Interviewer: The target is a DUF2505 family protein from a Leptospiraceae bacterium.

Target sequence: MKKIQVNQEFEVPLEKLLRAREERYKHLDKFPELKNVHIAEESREGNTLKQVRHIAISESLPQVVATLLPSGADTLVETSTFEETTHVHNFRVVPGGDLDHLFVIEGISKYFEKGDSRSARDYDIKVTSKAFLVSGLVESAIADVYAKQLEKDRKSILNFIEVLEKEAEQGGESES

Starting minibinder: DREREFEIEIRLLRLAKRLASELKKDDLDSEERADLLVKAFRKLRKEAKRSGSPDTEEVASALFYQLIFEFVFGGSDDDQ

The two are predicted to dock like this:
Amino acid sequence: MKKIQVNQEFEVPLEKLLRAREERYKHLDKFPELKNVHIAEESREGNTLKQVRHIAISESLPQVVATLLPSGADTLVETSTFEETTHVHNFRVVPGGDLDHLFVIEGISKYFEKGDSRSARDYDIKVTSKAFLVSGLVESAIADVYAKQLEKDRKSILNFIEVLEKEAEQGGESES
Amino acid sequence: DREREFEIEIRLLRLAKRLASELKKDDLDSEERADLLVKAFRKLRKEAKRSGSPDTEEVASALFYQLIFEFVFGGSDDDQ
Repeated sequence: MKKIQVNQEFEVPLEKLLRAREERYKHLDKFPELKNVHIAEESREGNTLKQVRHIAISESLPQVVATLLPSGADTLVETSTFEETTHVHNFRVVPGGDLDHLFVIEGISKYFEKGDSRSARDYDIKVTSKAFLVSGLVESAIADVYAKQLEKDRKSILNFIEVLEKEAEQGGESES
Repeated sequence: DREREFEIEIRLLRLAKRLASELKKDDLDSEERADLLVKAFRKLRKEAKRSGSPDTEEVASALFYQLIFEFVFGGSDDDQ
């Protein structure tokens, strides 16, 4: 297995970070890069939000390549829980179509205040492949790409916050 | 048989690394990228079938899906 840690800081309060993390998905006209993520299942039990998300990859693939994939493998399946009082996110991402032997991404992220209107999120991630003899290559390659995706996600969150702040300035601010 | 499988898996590993490097070139258009991924599928599958072992075919599948994952998510792109 390959383990990585990713630590990200945000120059906004935790509340704003948590809002932006979720509210981007309500603005796909401005954030079309999120349109490939679909919530297939969602439930709340007490302070725990449980989700199953499908990440469609077929639209990002040339059609001739997409036909080479086994049924269901054109989707990644993320299962997760988010604890709304501690702000701990547990997640597992696998290829669809019962292909978790190819690789599994598992992780925990924690969202917290850093003081002075600053916040952070810290990831602990492991990537496991059962692909005999090449598991180390597969695990490292998937981990590297996933870390790059997390940086793109950070930038997307910051862009959403900037849009909200610009709208507030143009609309004549009201405090809340 | 294990030694033969190991040799074939080493060749699969080398093949996948070369194909990944080719896919990262920024001057490829979408048709060229599609051609490379189809080429990768065919080469990895052909090499794996030389062993006749399901284990080496699974290795080839994992390497191909890794190339897919890198293709979809690995660029400095406009998707995110």

Designer: Every structure and binding effect we discuss is a computational prediction, not a measurement.

Interviewer: Is the binder's F6V+F73Q variant predicted to strengthen or weaken binding?

Designer: Predicted to weaken it. The shorter V6 hardly reaches target L133. Q73 leaves the phenylalanine's largely hydrophobic seat among target I55, I57, L76 and Q149 for K148. Either loss could matter.

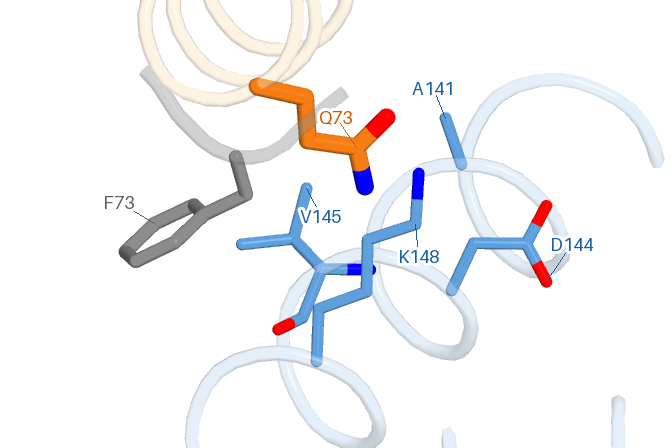
F73Q near target V145 and K148, with the old binder laid onto the new pose, the old side chain gray, the new orange and target residues blue. In every panel, a dashed line is a polar contact in that particular model; only those that persist from model to model count as bonds in the text.

Interviewer: E70L+V72A: good idea or bad idea for binding?

Designer: Bad idea; predicted binding drops. L70 keeps the contact with target V145, but V72 nestles against target I57, S60 and L61, whereas alanine only grazes I57 and S60. That patch probably needs more bulk.

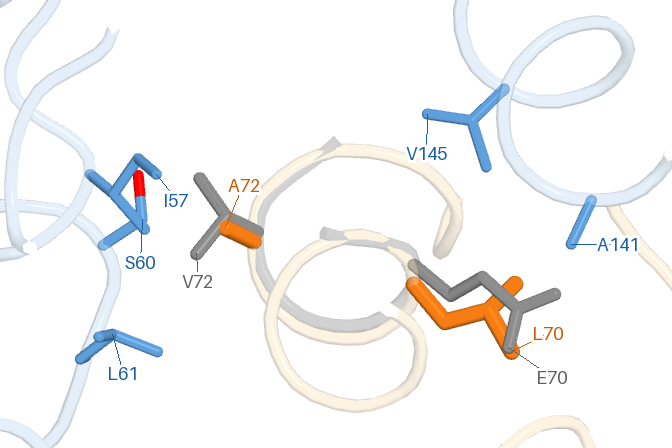
E70L+V72A with target I57, S60, L61 and V145.

Interviewer: Does F6L+F69H reduce binding?

Designer: Yes, in the prediction. L6 keeps target L133 and adds F132. The more polar H69 abandons a hydrophobic cluster, including target F103, I142 and V145, to hydrogen-bond with D144, and the binder shifts. That bond may not make up for leaving the cluster altogether.

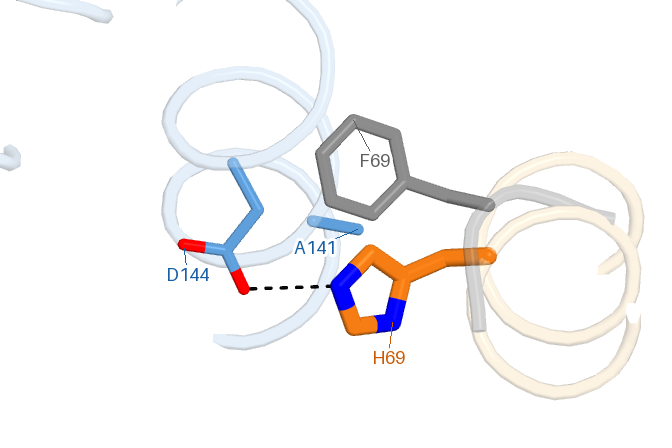
F69H near target A141 and D144, with the old binder laid onto the new pose.

Interviewer: Should F41L+F73Q strengthen or weaken binding?

Designer: It is predicted to strengthen it, so this candidate becomes the incumbent, the design we build on. L41 keeps target L68 and adds V65. The binder shifts, and Q73 lies against target D144 and K148, its backbone hydrogen-bonding to K148. F73Q also appears in a losing pair, so its value may depend on its partner.

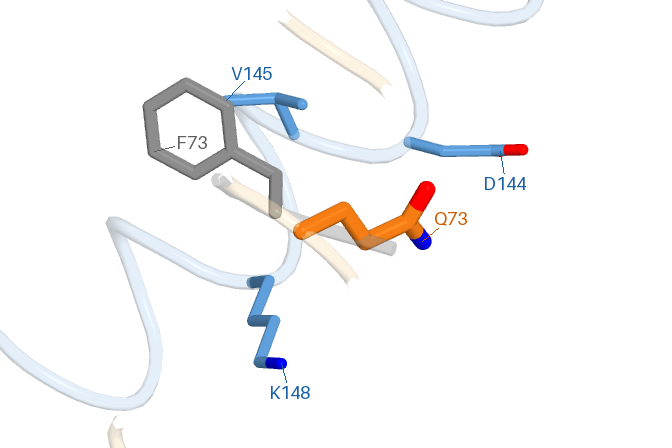
F73Q near target D144, V145 and K148, with the old binder laid onto the new pose.

Interviewer: Is F6W+F71R a good idea?

Designer: A bad one; predicted binding falls sharply, with no reliable placement of the binder. In the incumbent, F6 meets target F132 and L133, and F71 covers target L61. Extra bulk at 6 or charge beside that leucine could be responsible.

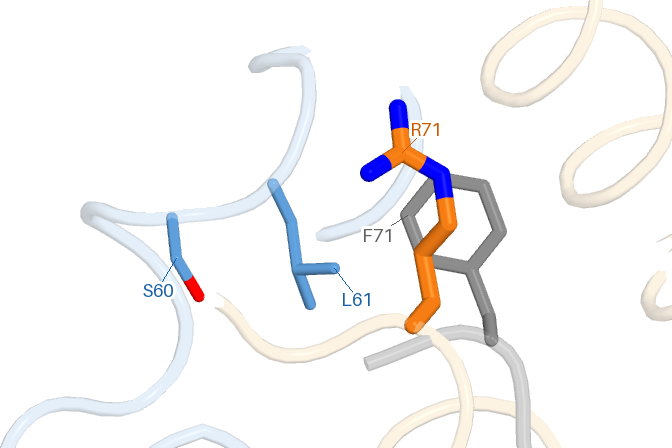
F71R with target S60 and L61.

Interviewer: Does E9V+Y65I reduce binding?

Designer: Yes, greatly, as computed, and the complex is too uncertain to read. The incumbent's E9 only skims target F132 and L133, but Y65 sits among target I57, P95, L99, L102 and F103 and hydrogen-bonds to A73's backbone. An isoleucine side chain cannot make that bond, though the pair doesn't show which swap is to blame.

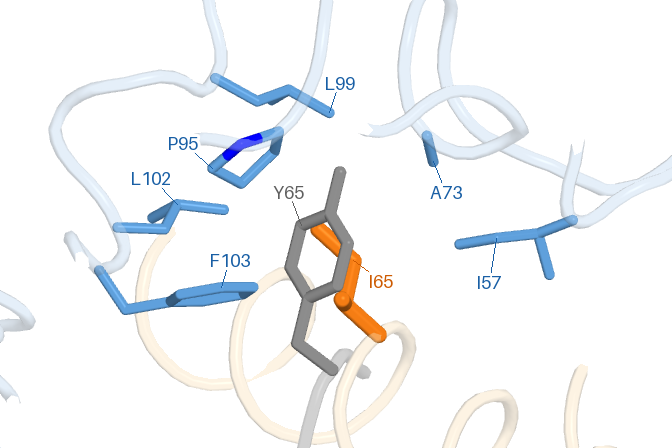
Y65I with target A73, P95, L102 and F103.

Interviewer: And L13V+Y65I, stronger or weaker?

Designer: Predicted to be much weaker. V13 nearly loses the leucine's hold on target V134 and L137. I65 touches target A73 and F103, without the tyrosine's hydrogen bond or reach. Shrinking both side chains may leave too much hydrophobic surface uncovered.

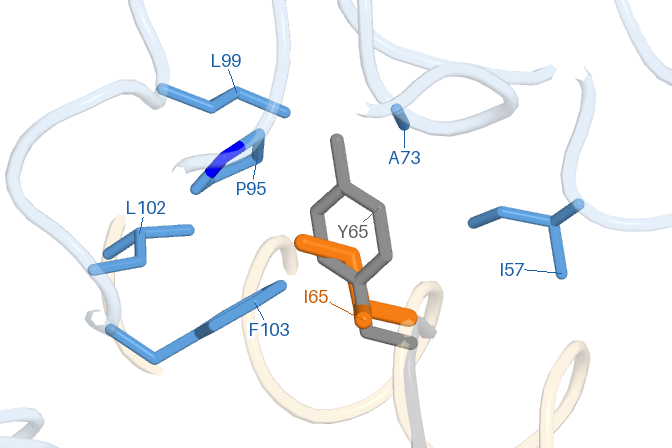
Y65I with target I57, A73, L99 and F103.

Interviewer: E9A+V38I: good or bad for binding?

Designer: Bad; modelled affinity drops. A9 remains marginal beside target L133, and I38 meets target P62 and V64 as valine does. Those contacts explain little, though elsewhere binder I10 loses target L133 and binder L63 loses target V134.

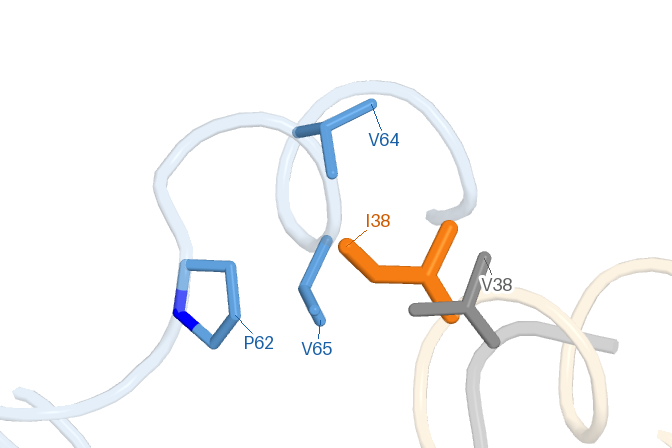
V38I with target P62, V64 and V65.

Interviewer: Does K43A+D55R reduce binding?

Designer: No, predicted binding increases, making this the incumbent. Position 43 has no lasting target contact before or after. Neither does D55, but R55 reaches target F132. Arginine's long chain and flat, charged tip suit an aromatic ring, a plausible explanation, although the pair doesn't isolate it.

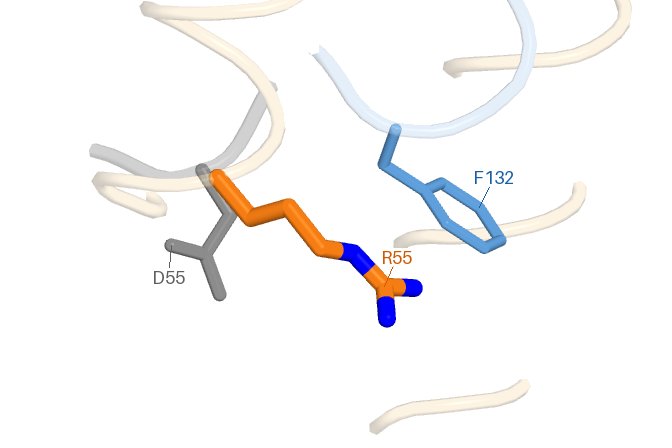
D55R with target F132.

Interviewer: Is R45Y+R55Y expected to strengthen or weaken binding?

Designer: Expected to weaken it greatly. R45 hydrogen-bonds to the backbone of target L68, while Y45 merely brushes target P70. Y55 still meets target F132, so the lost bond is a suspect, as is the loss of positive charge.

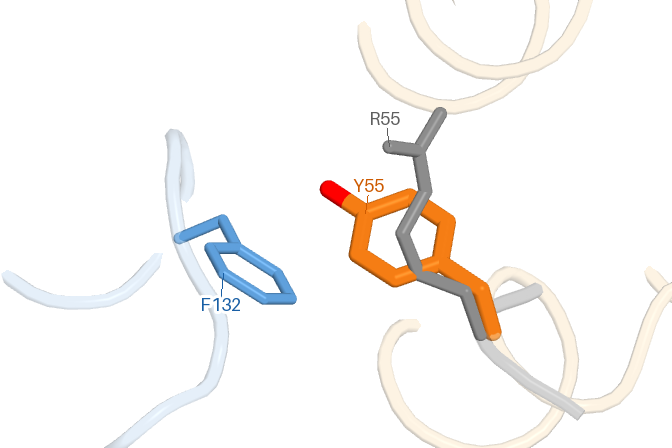
R55Y with target F132.

Interviewer: Is K17I+L63Q a good idea?

Designer: No, predicted binding drops. I17 stays against target L137, and Q63 against target V134. A polar amide probably suits that valine less than leucine does, but either swap could be at fault.

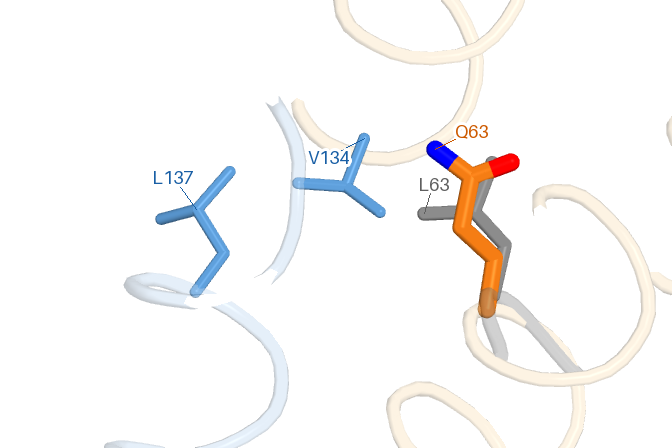
L63Q with target V134 and L137.

Interviewer: Does K17Y+F64Y reduce binding?

Designer: Yes, it reduces computed affinity. Y17 retains target L137, while position 64, now bearing a hydroxyl, moves from target L68 to target L69. These contacts don't clearly explain the decline.

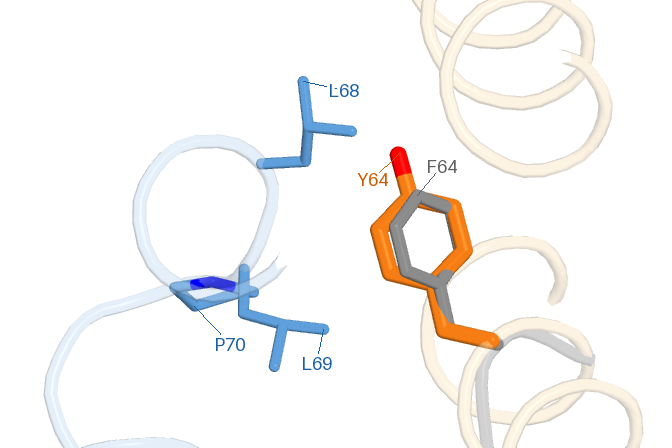
F64Y with target L68, L69 and P70.

Interviewer: Does V59W+F69L strengthen or weaken binding?

Designer: It is predicted to weaken it severely, leaving no trustworthy bound structure. The incumbent's V59 fits against target F132 and V134, where tryptophan may be too large. Leucine also removes the ring that meets target F103, I142 and V145. Their effects can't be separated here.

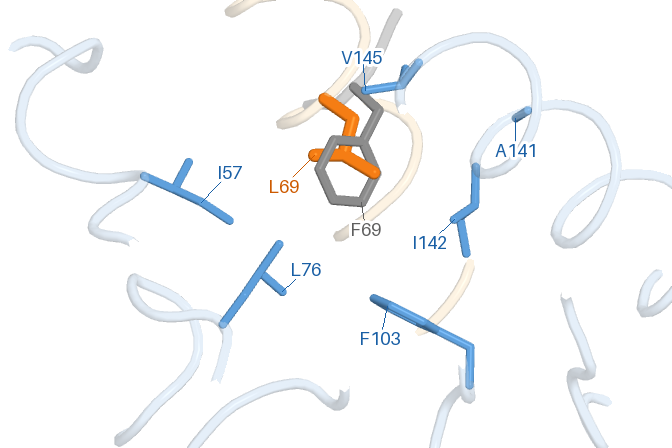
F69L with target F103, I142 and V145.

Interviewer: E9K+Y65W: good idea or bad?

Designer: Bad idea; predicted binding drops steeply. K9 keeps target F132 and adds L133. W65 reaches target I57 and L76 but gives up L99, L102 and the hydrogen bond to A73. Binder R55 also loses target F132, so the larger ring may disturb the fit beyond its own pocket, though the charge reversal at 9 could contribute.

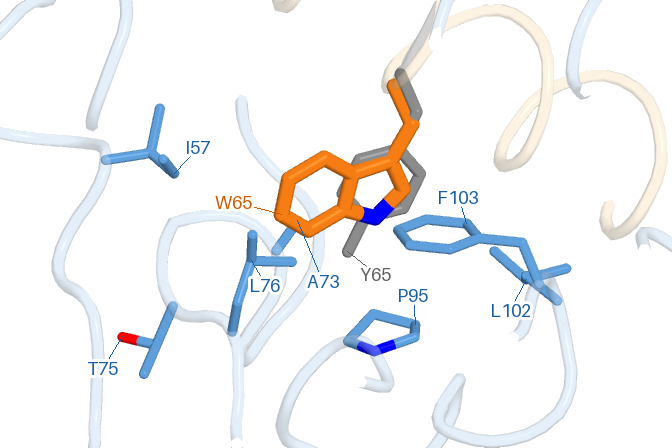
Y65W with target I57, A73, L76, P95 and F103.

Interviewer: Does D35S+F69M reduce binding?

Designer: No, predicted binding holds about steady, and the incumbent stays. Neither residue at 35 settles against the target. M69 keeps target V145 and trades F103 and I142 for A141, suggesting that a hydrophobic side chain can serve here without a ring.

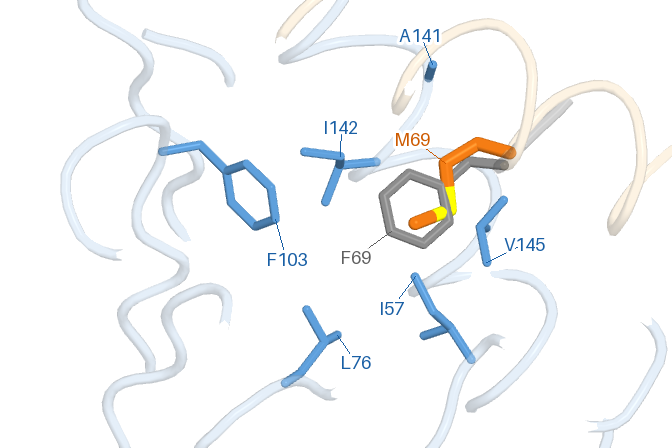
F69M with target F103, A141, I142 and V145.

Interviewer: Is L63I+F64H predicted to strengthen or weaken binding?

Designer: Predicted to weaken it. I63 still rests on target V134, but H64 lets go of target L68 and finds no lasting replacement. Histidine may be too polar for this hydrophobic stretch, although isoleucine's different branching could also matter.

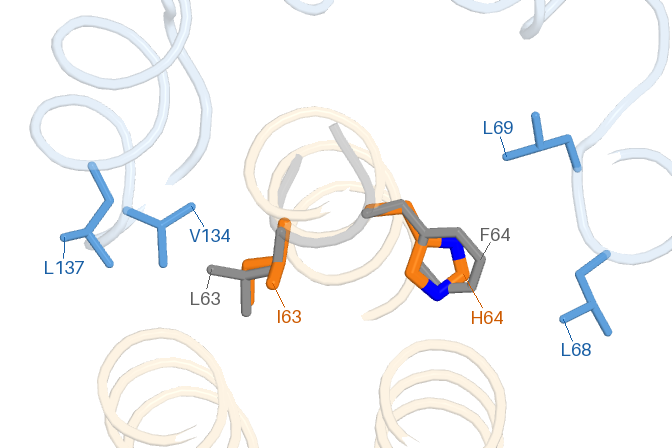
L63I+F64H with target L68, L69, V134 and L137.

Interviewer: Y65I+F69L: good or bad for binding?

Designer: Good; predicted affinity rises, and this candidate becomes the incumbent. I65 loses the hydrogen bond but lies against target A73, P95 and F103. Binder L69 keeps target V145 and trades F103 and I142 for I57. Elsewhere, binder F64 gains target P70, and binder E58 gains target H101. Both swaps appear in badly losing pairs, so those other partners may be at fault, or these two smaller side chains, one helical turn apart, may fit better together.

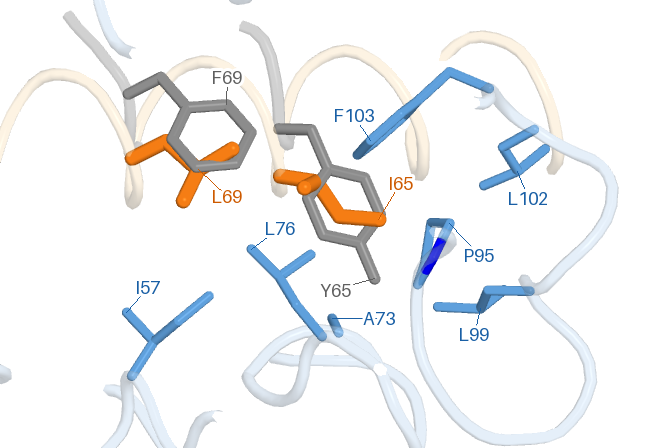
Y65I+F69L with target I57, A73, P95 and F103.

Interviewer: Which design is best overall?

Designer: That one, carrying F41L+K43A+D55R+Y65I+F69L+F73Q. It is predicted to bind far better than the start, and its interface is modelled with confidence.

Final minibinder: DREREFEIEIRLLRLAKRLASELKKDDLDSEERADLLVKALRALRKEAKRSGSPRTEEVASALFIQLILEFVQGGSDDDQ

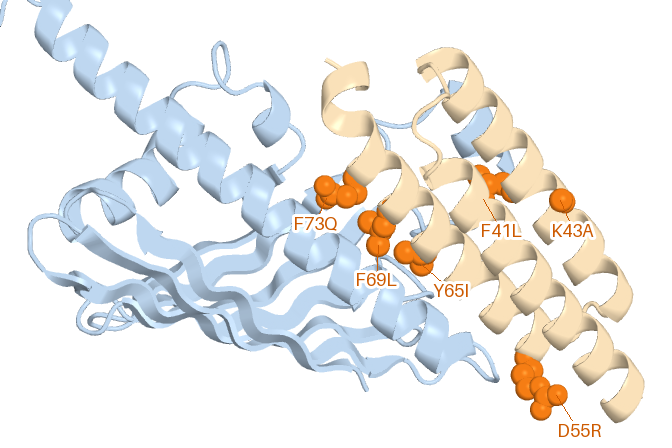
The whole final complex, with the target pale blue, the binder pale orange and the side chains that differ from the start as orange spheres.

Interviewer: What does this target want from a binder?

Designer: The predictions favor a broad hydrophobic face centred on the binder's third helix. Isoleucine at 65 and leucine at 69, taken together, cover target P95, F103, I57 and V145. Binder I68, F71 and V72 surround target L61, while binder F64 meets target L69 and P70. Medium-sized nonpolar side chains at 13, 59 and 63 suit target V134, and binder F6 covers target F132 and L133.

Around that core, they favor leucine at 41 against target V65 and L68, arginine at 55 against target F132, and glutamine at 73 near target K148 and K152, with arginine retained at 45. They lean against polar replacements at 63, 64 and 69, charge at 71, shrinking 13 or 72, and tryptophan at 6, 59 or 65. Every swap comes with a partner, so each preference is an inference that may change with its surroundings.